An arginine on a β-strand of the target, a bacterial DUF2750 domain-containing protein, is the most distinctive residue of the site considered here. Its long side chain offers both a positive charge and a surface to pack against, and both chains of the starting antibody Fv reach it. Everything said here about structure and binding is drawn from computed models, and none of it has been measured.

The target sequence is: MKKQNIQNSSYLQRERNFLSTITSEDTFQVIIGNDGSSTLLLWQDEYYMESYLNSCKTPIRLNKVDTVYFLKWMKENHQEMNYAIHPAFGQESPKLSTKELSEKIIEKMESDGDFYDTLRANNLL

The starting Fv is: VH: EVQLVESGGGLVQPGGSLRLSCAASGFTISDDIMNWVRQAPGKGLEWVGEILAKQYSGTTHYAESVKGRFTISRDDSKNSLYLQMNSLKTEDTAVYYCAREPQVPIPAGLSSYVVDPWGQGTTVTVSS VL: DIVMTQTPLSLSVTPGQPASISCKSSQSLIYLGSIILLNWVLQKPGQSPQRLIYELSKRASGVPDRFSGSGSGTDFTLKISRVEAEDVGVYYCMQNLRGLTFGQGTKLEIK

The predicted pose of the binder on its target:
């Protein structure tokens, strides 16, 4: 019920839920999909990923990574990649640059003191 | 030792149904991508479909030639993969293999996007 | 679908001589910006397929050094530096970025 409400919500609500979820201590992970384009698809939860895949009949390769590793990966070698946060069929799916996405994630993590030391230790500030 | 053993092949008439099994040992089948691949007599390899690891909701995808007729499933308690084949056609005649792809986390540098192992195959013949 | 096109479709090689097999993909096989999901699979007579090369150039366990994979863009090559009698079989290139798709196969024979 609640997850289906997020799946059907506006982009801004999906983005907010994504950032909140991947920076939560219990769900500190990102699901990454690549459909063969230069844009990586990102989900915060298997439910949203499955909803997308059930509508998209094309197989895509998937990985799960912890959020700090994802930030480091983006910083090191992937400045020209684009990202689609929580894409939903039939809805607008804006593409974010590496800079835009990493800044949003870091800003969210900085609002919680527990993550500030983690960001400093990983040279992400 | 990691092994895959297919079974359930046989002779069936067009329009019939058959269920293939693939028993896994030496690894947990729900952790990985599992594929069905077939080979018609004297022909090359053709992908039939996949089922993703349980952590990715066990999502399935199929080659266009089998969509709507074939269903891939997994039984974690038996560590087994299945291919349900319905509305069989003579062009479905082939040796059917199951094949594993590990799903590995990105960090660790333990990238292993290999398709291994392959089973020995089970033969399906669709003939009137 | 990603189409894989393989040449030649058959190859007859004197033992001890090199062999080269080409494969072209209809699109890029790059995953996560850096990993090239191109594989070579060998099917020996009467056997099931077996892994040979994965991630462009990585040899699977137990595969001799005389096998090497390389490529760039959408053009890929398997080389066997010195063909031996046990190398007989059909070689397939295969992508595993989006499902699995295979080249047509190259039958390698000794002569």
């Amino acid at each position: 019920m609640k997850k289906q409400n997020i799946q059907n919500s506006s982009y801004l609500q999906r983005e907010r839920n994504f950032l909140s979820t991947i920076t939560s201590e219990d769900t500190f992970q990102v699901i990454i999909g690549n459909d063969g384009s230069s844009t990586l698809l990102l989900w915060q939860d298997e439910y949203y990923m499955e909803s997308y895949l059930n509508s998209c009949k094309t197989p895509i390769r998937l990985n799960k990574v912890d959020t700090v590793y994802f930030l480091k990966w983006m910083k090191e070698n992937h400045q020209e990649m684009n990202y689609a946060i929580h894409p939903a069929f039939g809805q607008e799916s804006p593409k974010l640059s590496t800079k835009e996405l990493s800044e949003k994630i870091i800003e969210k993590m900085e609002s919680d003191g527990d993550f500030y030391d983690t960001l400093r230790a990983n040279n992400l500030l | 030792e990691v092994q895959l053993v297919e079974s359930g092949g046989g002779l069936v008439q067009p329009g019939g149904s058959l269920r293939l099994s693939c028993a896994a040992s030496g690894f947990t089948i729900s952790d990985d991508i599992m594929n069905w691949v077939r080979q018609a007599p004297g022909k090359g390899l053709e992908w039939v479909g996949e089922i993703l690891a349980k952590q990715y909701s066990g999502t399935t995808h199929y080659a266009e030639s089998v969509k709507g007729r074939f269903t891939i499933s997994r039984d974690d308690s038996k560590n087994s993969l299945y291919l349900q084949m319905n509305s069989l056609k003579t062009e479905d005649t082939a040796v059917y293999y199951c094949a594993r792809e590990p799903q590995v986390p990105i960090p660790a540098g333990l990238s292993s996007y290999v398709v291994d192992p392959w089973g020995q195959g089970t033969t399906v013949t669709v003939s009137s | 679908d990603i189409v894989m096109t393989q040449t030649p479709l058959s190859l007859s090689v004197t033992p001890g001589q090199p062999a080269s097999i080409s494969c072209k993909s209809s699109q890029s096989l790059i995953y996560l910006g850096s990993i090239i999901l191109l594989n070579w699979v060998l099917q020996k007579p009467g056997q099931s397929p077996q892994r040979l090369i994965y991630e462009l150039s990585k040899r699977a366990s137990g595969v001799p050094d005389r096998f090497s994979g390389s490529g760039s863009g959408t053009d890929f090559t398997l080389k066997i530096s010195r063909v031996e009698a046990e190398d007989v079989g059909v070689y397939y290139c295969m992508q595993n970025l989006r499902g699995l798709t295979f080249g047509q196969g190259t039958k390698l024979e000794i002569k």

Antibody residues are marked HC (heavy chain) or LC (light chain) and numbered sequentially along each chain; unmarked residues belong to the target. The arginine, R61, forms a salt bridge with HC E101 and lies against HC Y113, LC Y31 and LC L37. Each round is compared with the parent sequence, the best design up to that point.

Round 1 makes LC Y31E in CDR-L1, which is predicted to be very harmful. The tyrosine rests against N34, R61 and N63 and hydrogen-bonds to N63 and the R61 backbone. With glutamate, the antibody cannot be placed reliably on the target. A short acidic side chain presumably cannot replace the ring, even beside an arginine.

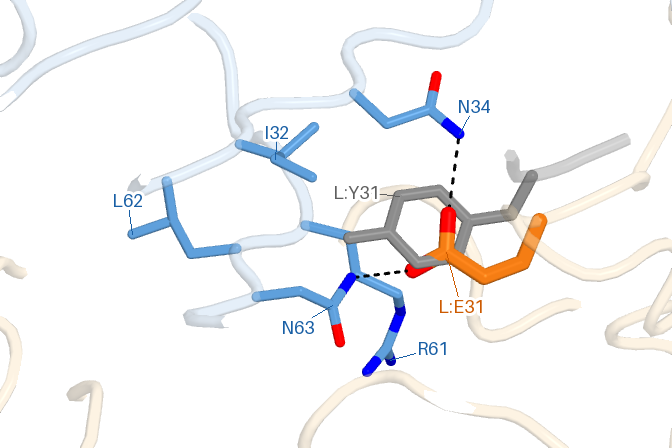
LC Y31E is shown near I32, N34, R61, L62 and N63, with the old side chain in gray, the new one in orange and target residues in blue. The close-ups each come from a single predicted structure, whose polar contacts are dashed; the discussion ignores those that don't recur across predictions.

Round 2 combines HC I33Y in CDR-H1, HC Q55W in CDR-H2 and LC Y31E, and predicted binding is greatly reduced. In the parent sequence, HC I33 only grazes R61, and the HC Q55 backbone hydrogen-bonds to K64. Again no dependable complex emerges. Since LC Y31E does this alone, the HC mutations cannot be judged.

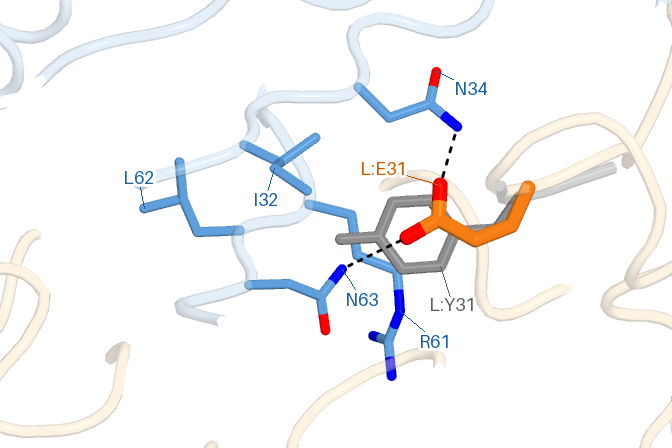
The LC Y31E mutation of round 2 is shown with I32, N34, R61, L62 and N63.

In round 3, LC Y31W is predicted to be neutral. Tryptophan gives up the tyrosine's hydrogen bonds but still covers N34, R61 and N63, and extends to I32, G33 and L62. Broader packing may offset the lost polar contacts. The parent sequence keeps its tyrosine.

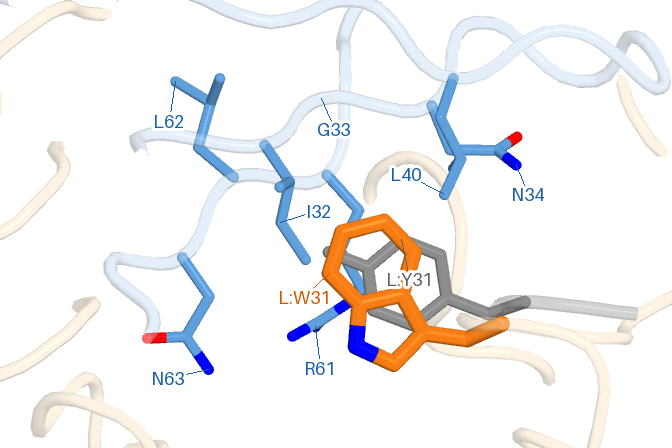
LC Y31W is shown among I32, G33, N34, L40 and R61 to N63.

With LC Y31N in round 4, the modelled interface deteriorates sharply. Asparagine scarcely reaches N34 and N63, and although some contacts form elsewhere, HC Y56 and HC Y113 lose their hold on N63. Together, the variants suggest that this position needs a broad aromatic surface more than polarity.

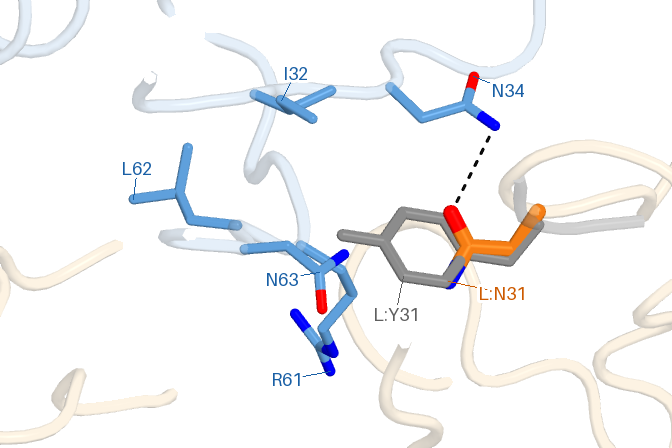
LC Y31N is shown beside I32, N34, R61, L62 and N63.

Round 5 introduces HC P107G in CDR-H3, which comes out ahead in the prediction and is carried forward. Proline packs against Y69, whereas glycine only brushes V65 and Y69. The neighbouring HC I106 gains a backbone hydrogen bond to N63 and LC L97 meets D35, while LC Y31 stops packing against N63. A more flexible backbone may let the loop settle against the strand.

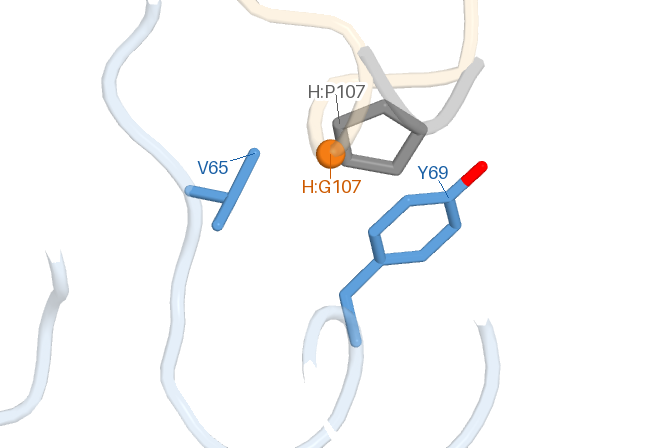
HC P107G is shown with V65 and Y69.

Round 6 brings together HC Q55T, LC L32I and LC L37Y; predicted binding is essentially unchanged, and none is kept. HC T55 retains the backbone hydrogen bond to K64 and adds a side-chain bond. In CDR-L1, LC I32 exchanges N34 and L40 for the target's I32 and W73, and LC Y37 lies against R61 as leucine did. CDR-H3 loses hydrogen bonds to N63, so gains and losses may cancel.

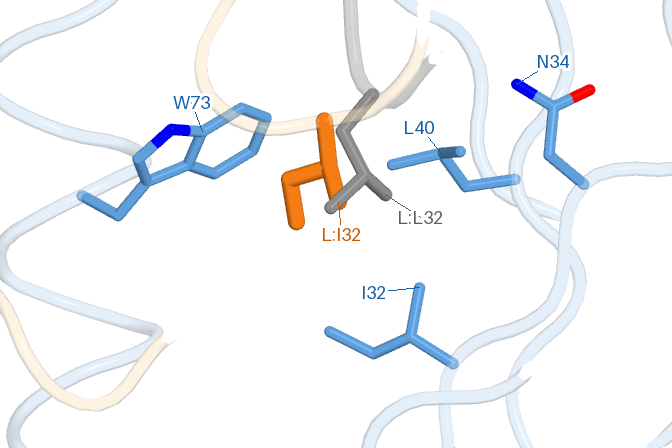
LC L32I is shown with target residues I32, N34, L40 and W73.

HC I106W, in CDR-H3, is predicted to be beneficial in round 7 and joins the parent sequence. Isoleucine contacts N63, V65 and Y69, yet tryptophan makes no lasting contact, so its own interactions do not explain the result. The effect may be indirect: HC E50 gains a salt bridge to R61, HC I33 packs against that arginine, and HC L110 reaches V65. Meanwhile LC L37 leaves R61, and HC Y113 loses its bond to N63.

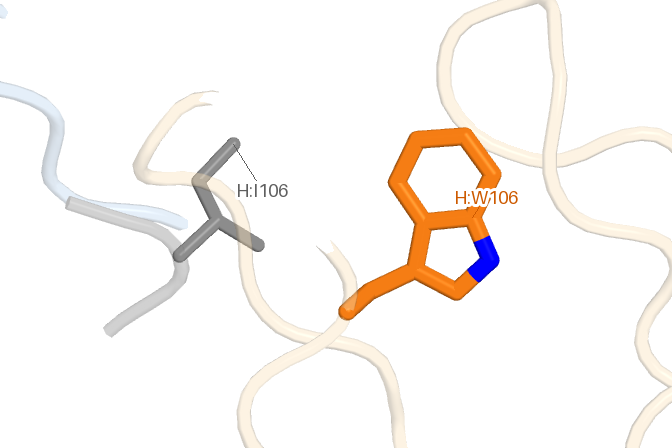
HC I106W is shown with the old binder laid onto the new pose and no target residue near enough to draw.

Round 8 pairs HC L110Y and HC Y113L in CDR-H3 with LC N96W in CDR-L3, and comes out far behind in the prediction. HC L110 had packed against N63, V65 and W73, and HC Y113 against R61 and L62; neither replacement holds a steady contact. LC W96 keeps the backbone bond to R61 and adds packing there, but the HC E50 salt bridge disappears. Lost CDR-H3 packing is a plausible cause, although no single mutation can be blamed.

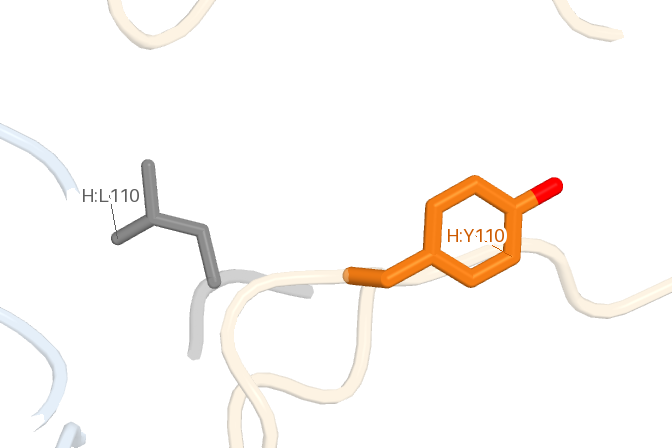
HC L110Y is shown with the old binder superposed on the new pose and no target residue within drawing distance.

In round 9, HC Y56G in CDR-H2 is predicted to be deleterious. The tyrosine spans helix residue M49 and strand residues L62 to K64, hydrogen-bonding to the K64 backbone. Glycine makes only glancing contact with M49, L53 and L62, and probably leaves the space between helix and strand unfilled.

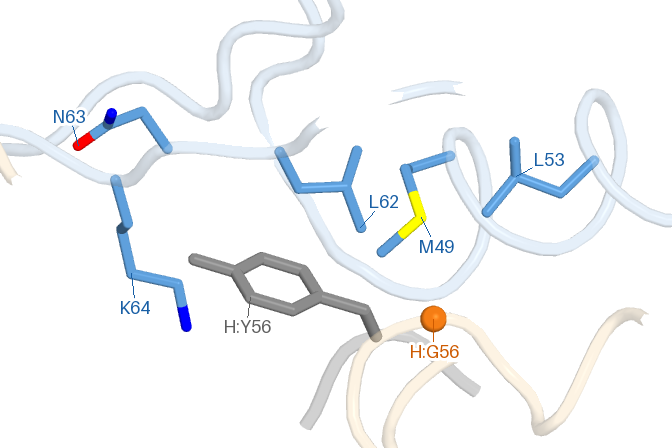
HC Y56G is shown with M49, L53, L62, N63 and K64.

Round 10 makes HC S111Y, LC Y31F and LC S34F, a set that is predicted to be harmless but brings no gain and is not retained. The backbone bond from HC 111 to N63 survives the change of side chain. LC F31 still packs against N34 and R61 without the tyrosine's hydrogen bonds, while LC F34 reaches W73 and N77, where serine only skimmed Q79. This fits a need for a ring at LC 31, though the added packing could mask a cost of losing the hydroxyl.

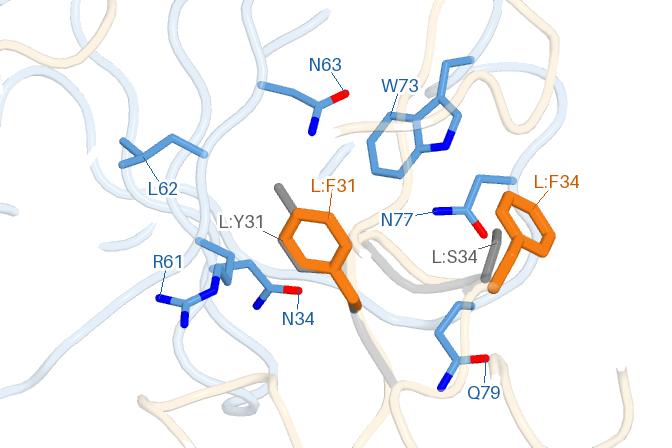
LC Y31F and LC S34F are shown with N34, R61 to N63, W73, N77 and Q79.

With HC S57G, HC W106I and HC A108Y in round 11, the modelled interface improves, and all three enter the parent sequence. In CDR-H2, HC G57 largely gives up serine's contact with the target's E50, and in CDR-H3 the restored HC I106 has no stable partner. Alanine at HC 108 hardly reached the target, but tyrosine lies along helix residues K72, W73 and E76 and hydrogen-bonds to E76 and N77. This new foothold is the likeliest source of the gain, although the round does not separate the mutations.

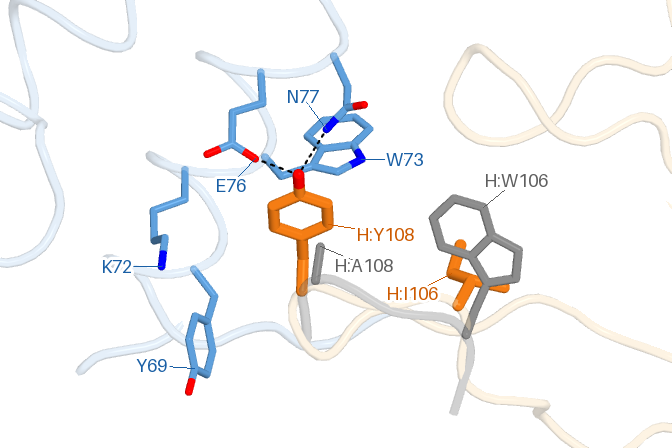
HC A108Y and HC W106I are shown with Y69, K72, W73, E76 and N77.

Round 12 makes HC Y108F, and predicted binding is strongly reduced. Without the hydroxyl, the bonds to E76 and N77 vanish, and the ring instead meets I32, V65 and W73. HC I33 and HC E50 also lose their contacts with R61. Since only the hydroxyl differs, its hydrogen bonds probably hold the ring on the helix and help to orient the antibody.

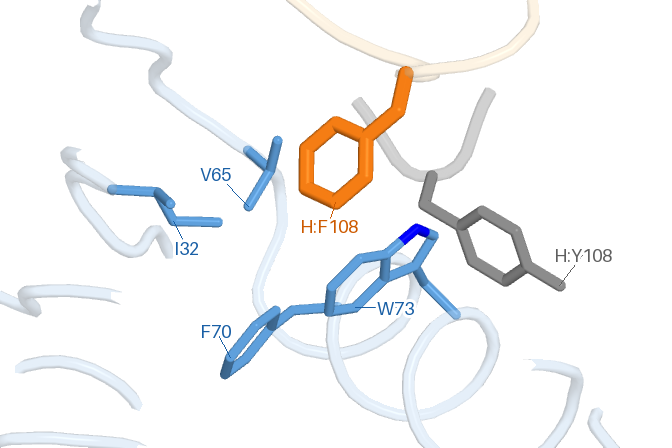
HC Y108F is shown with I32, V65, F70 and W73, the old binder being laid onto the new pose.

In round 13, HC L52W in CDR-H2 is predicted to be highly deleterious. Leucine sits loosely near L53 and I60 to L62, and tryptophan packs directly against L53, I60 and L62. However, HC T59 loses L53, HC Q103 loses its bond to the L62 backbone, and HC Y113 no longer packs against L62. The bulky indole appears to gain its contacts by displacing its neighbours.

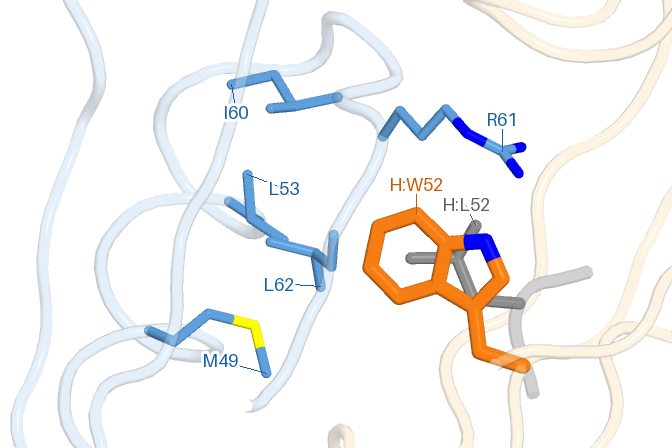
HC L52W is shown with M49, L53, I60, R61 and L62.

LC R98Q, in CDR-L3, leaves predicted binding about the same in round 14 and is not adopted. Glutamine preserves the hydrogen bond to the D35 backbone and the contact with T58, losing the packing against D35. The positive charge seems to add little, despite the nearby aspartate.

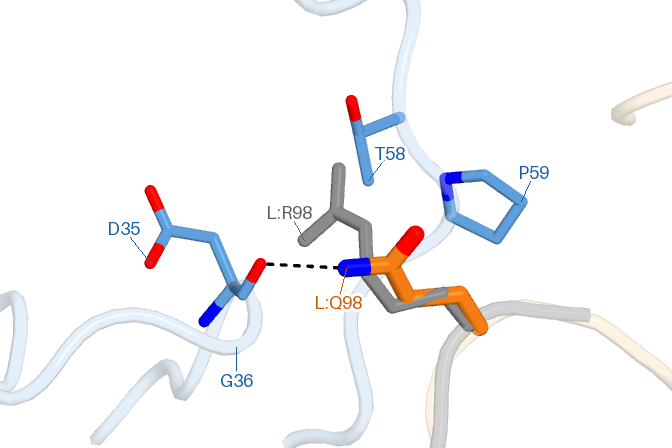
LC R98Q is shown with D35, G36, T58 and P59.

Round 15 makes LC R98N, which is also predicted to be neutral, so the parent sequence stands. The shorter amide lets go of D35, stays against T58 and hydrogen-bonds to the P59 backbone. These target loops apparently offer alternative partners to polar side chains of different lengths.

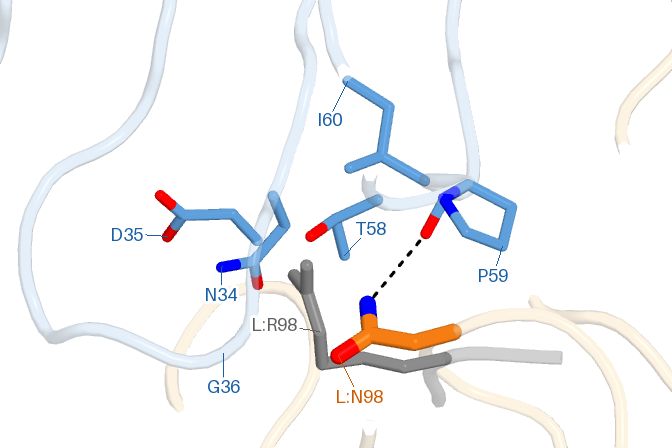
LC R98N is shown with N34 to G36 and T58 to I60.

The best design overall is that of round 11, which comes out far ahead of the starting Fv in the prediction and has a confidently modelled interface. It differs from the start by HC S57G, HC P107G and HC A108Y.

Its sequence is: VH: EVQLVESGGGLVQPGGSLRLSCAASGFTISDDIMNWVRQAPGKGLEWVGEILAKQYGGTTHYAESVKGRFTISRDDSKNSLYLQMNSLKTEDTAVYYCAREPQVPIGYGLSSYVVDPWGQGTTVTVSS VL: DIVMTQTPLSLSVTPGQPASISCKSSQSLIYLGSIILLNWVLQKPGQSPQRLIYELSKRASGVPDRFSGSGSGTDFTLKISRVEAEDVGVYYCMQNLRGLTFGQGTKLEIK

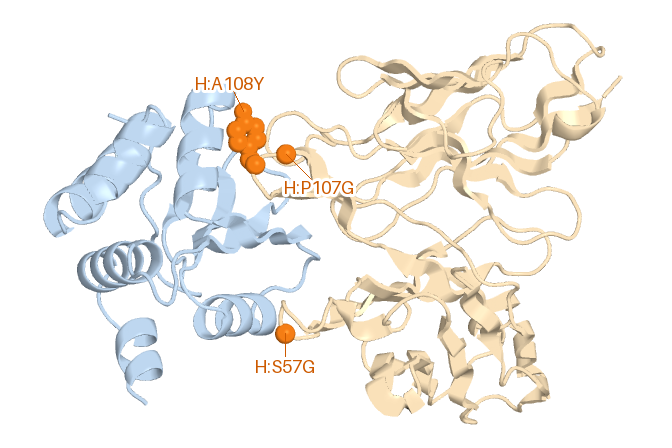
The whole final complex is shown with the target in pale blue, the binder in pale orange and the side chains that differ from the start as orange spheres.

Against this target, the predictions favor a binder that grips the strand from R61 to K64 and also reaches the helix bearing W73. R61 is met by acidic side chains at HC 50 and HC 101, with packing from HC I33, HC Y113 and an aromatic ring at LC 31. Tyrosine is favored at HC 56, where it spans M49 and the strand, and at HC 108, where its hydroxyl engages E76 and N77. Glycine is preferred to proline at HC 107. HC L110 and HC Y113 appear worth keeping, although they are changed only in combination, whereas LC 98 accepts arginine, glutamine or asparagine. The predictions disfavor a small polar or acidic residue at LC 31, removal of the HC 56 side chain or the HC 108 hydroxyl, and the bulk of tryptophan at HC 52.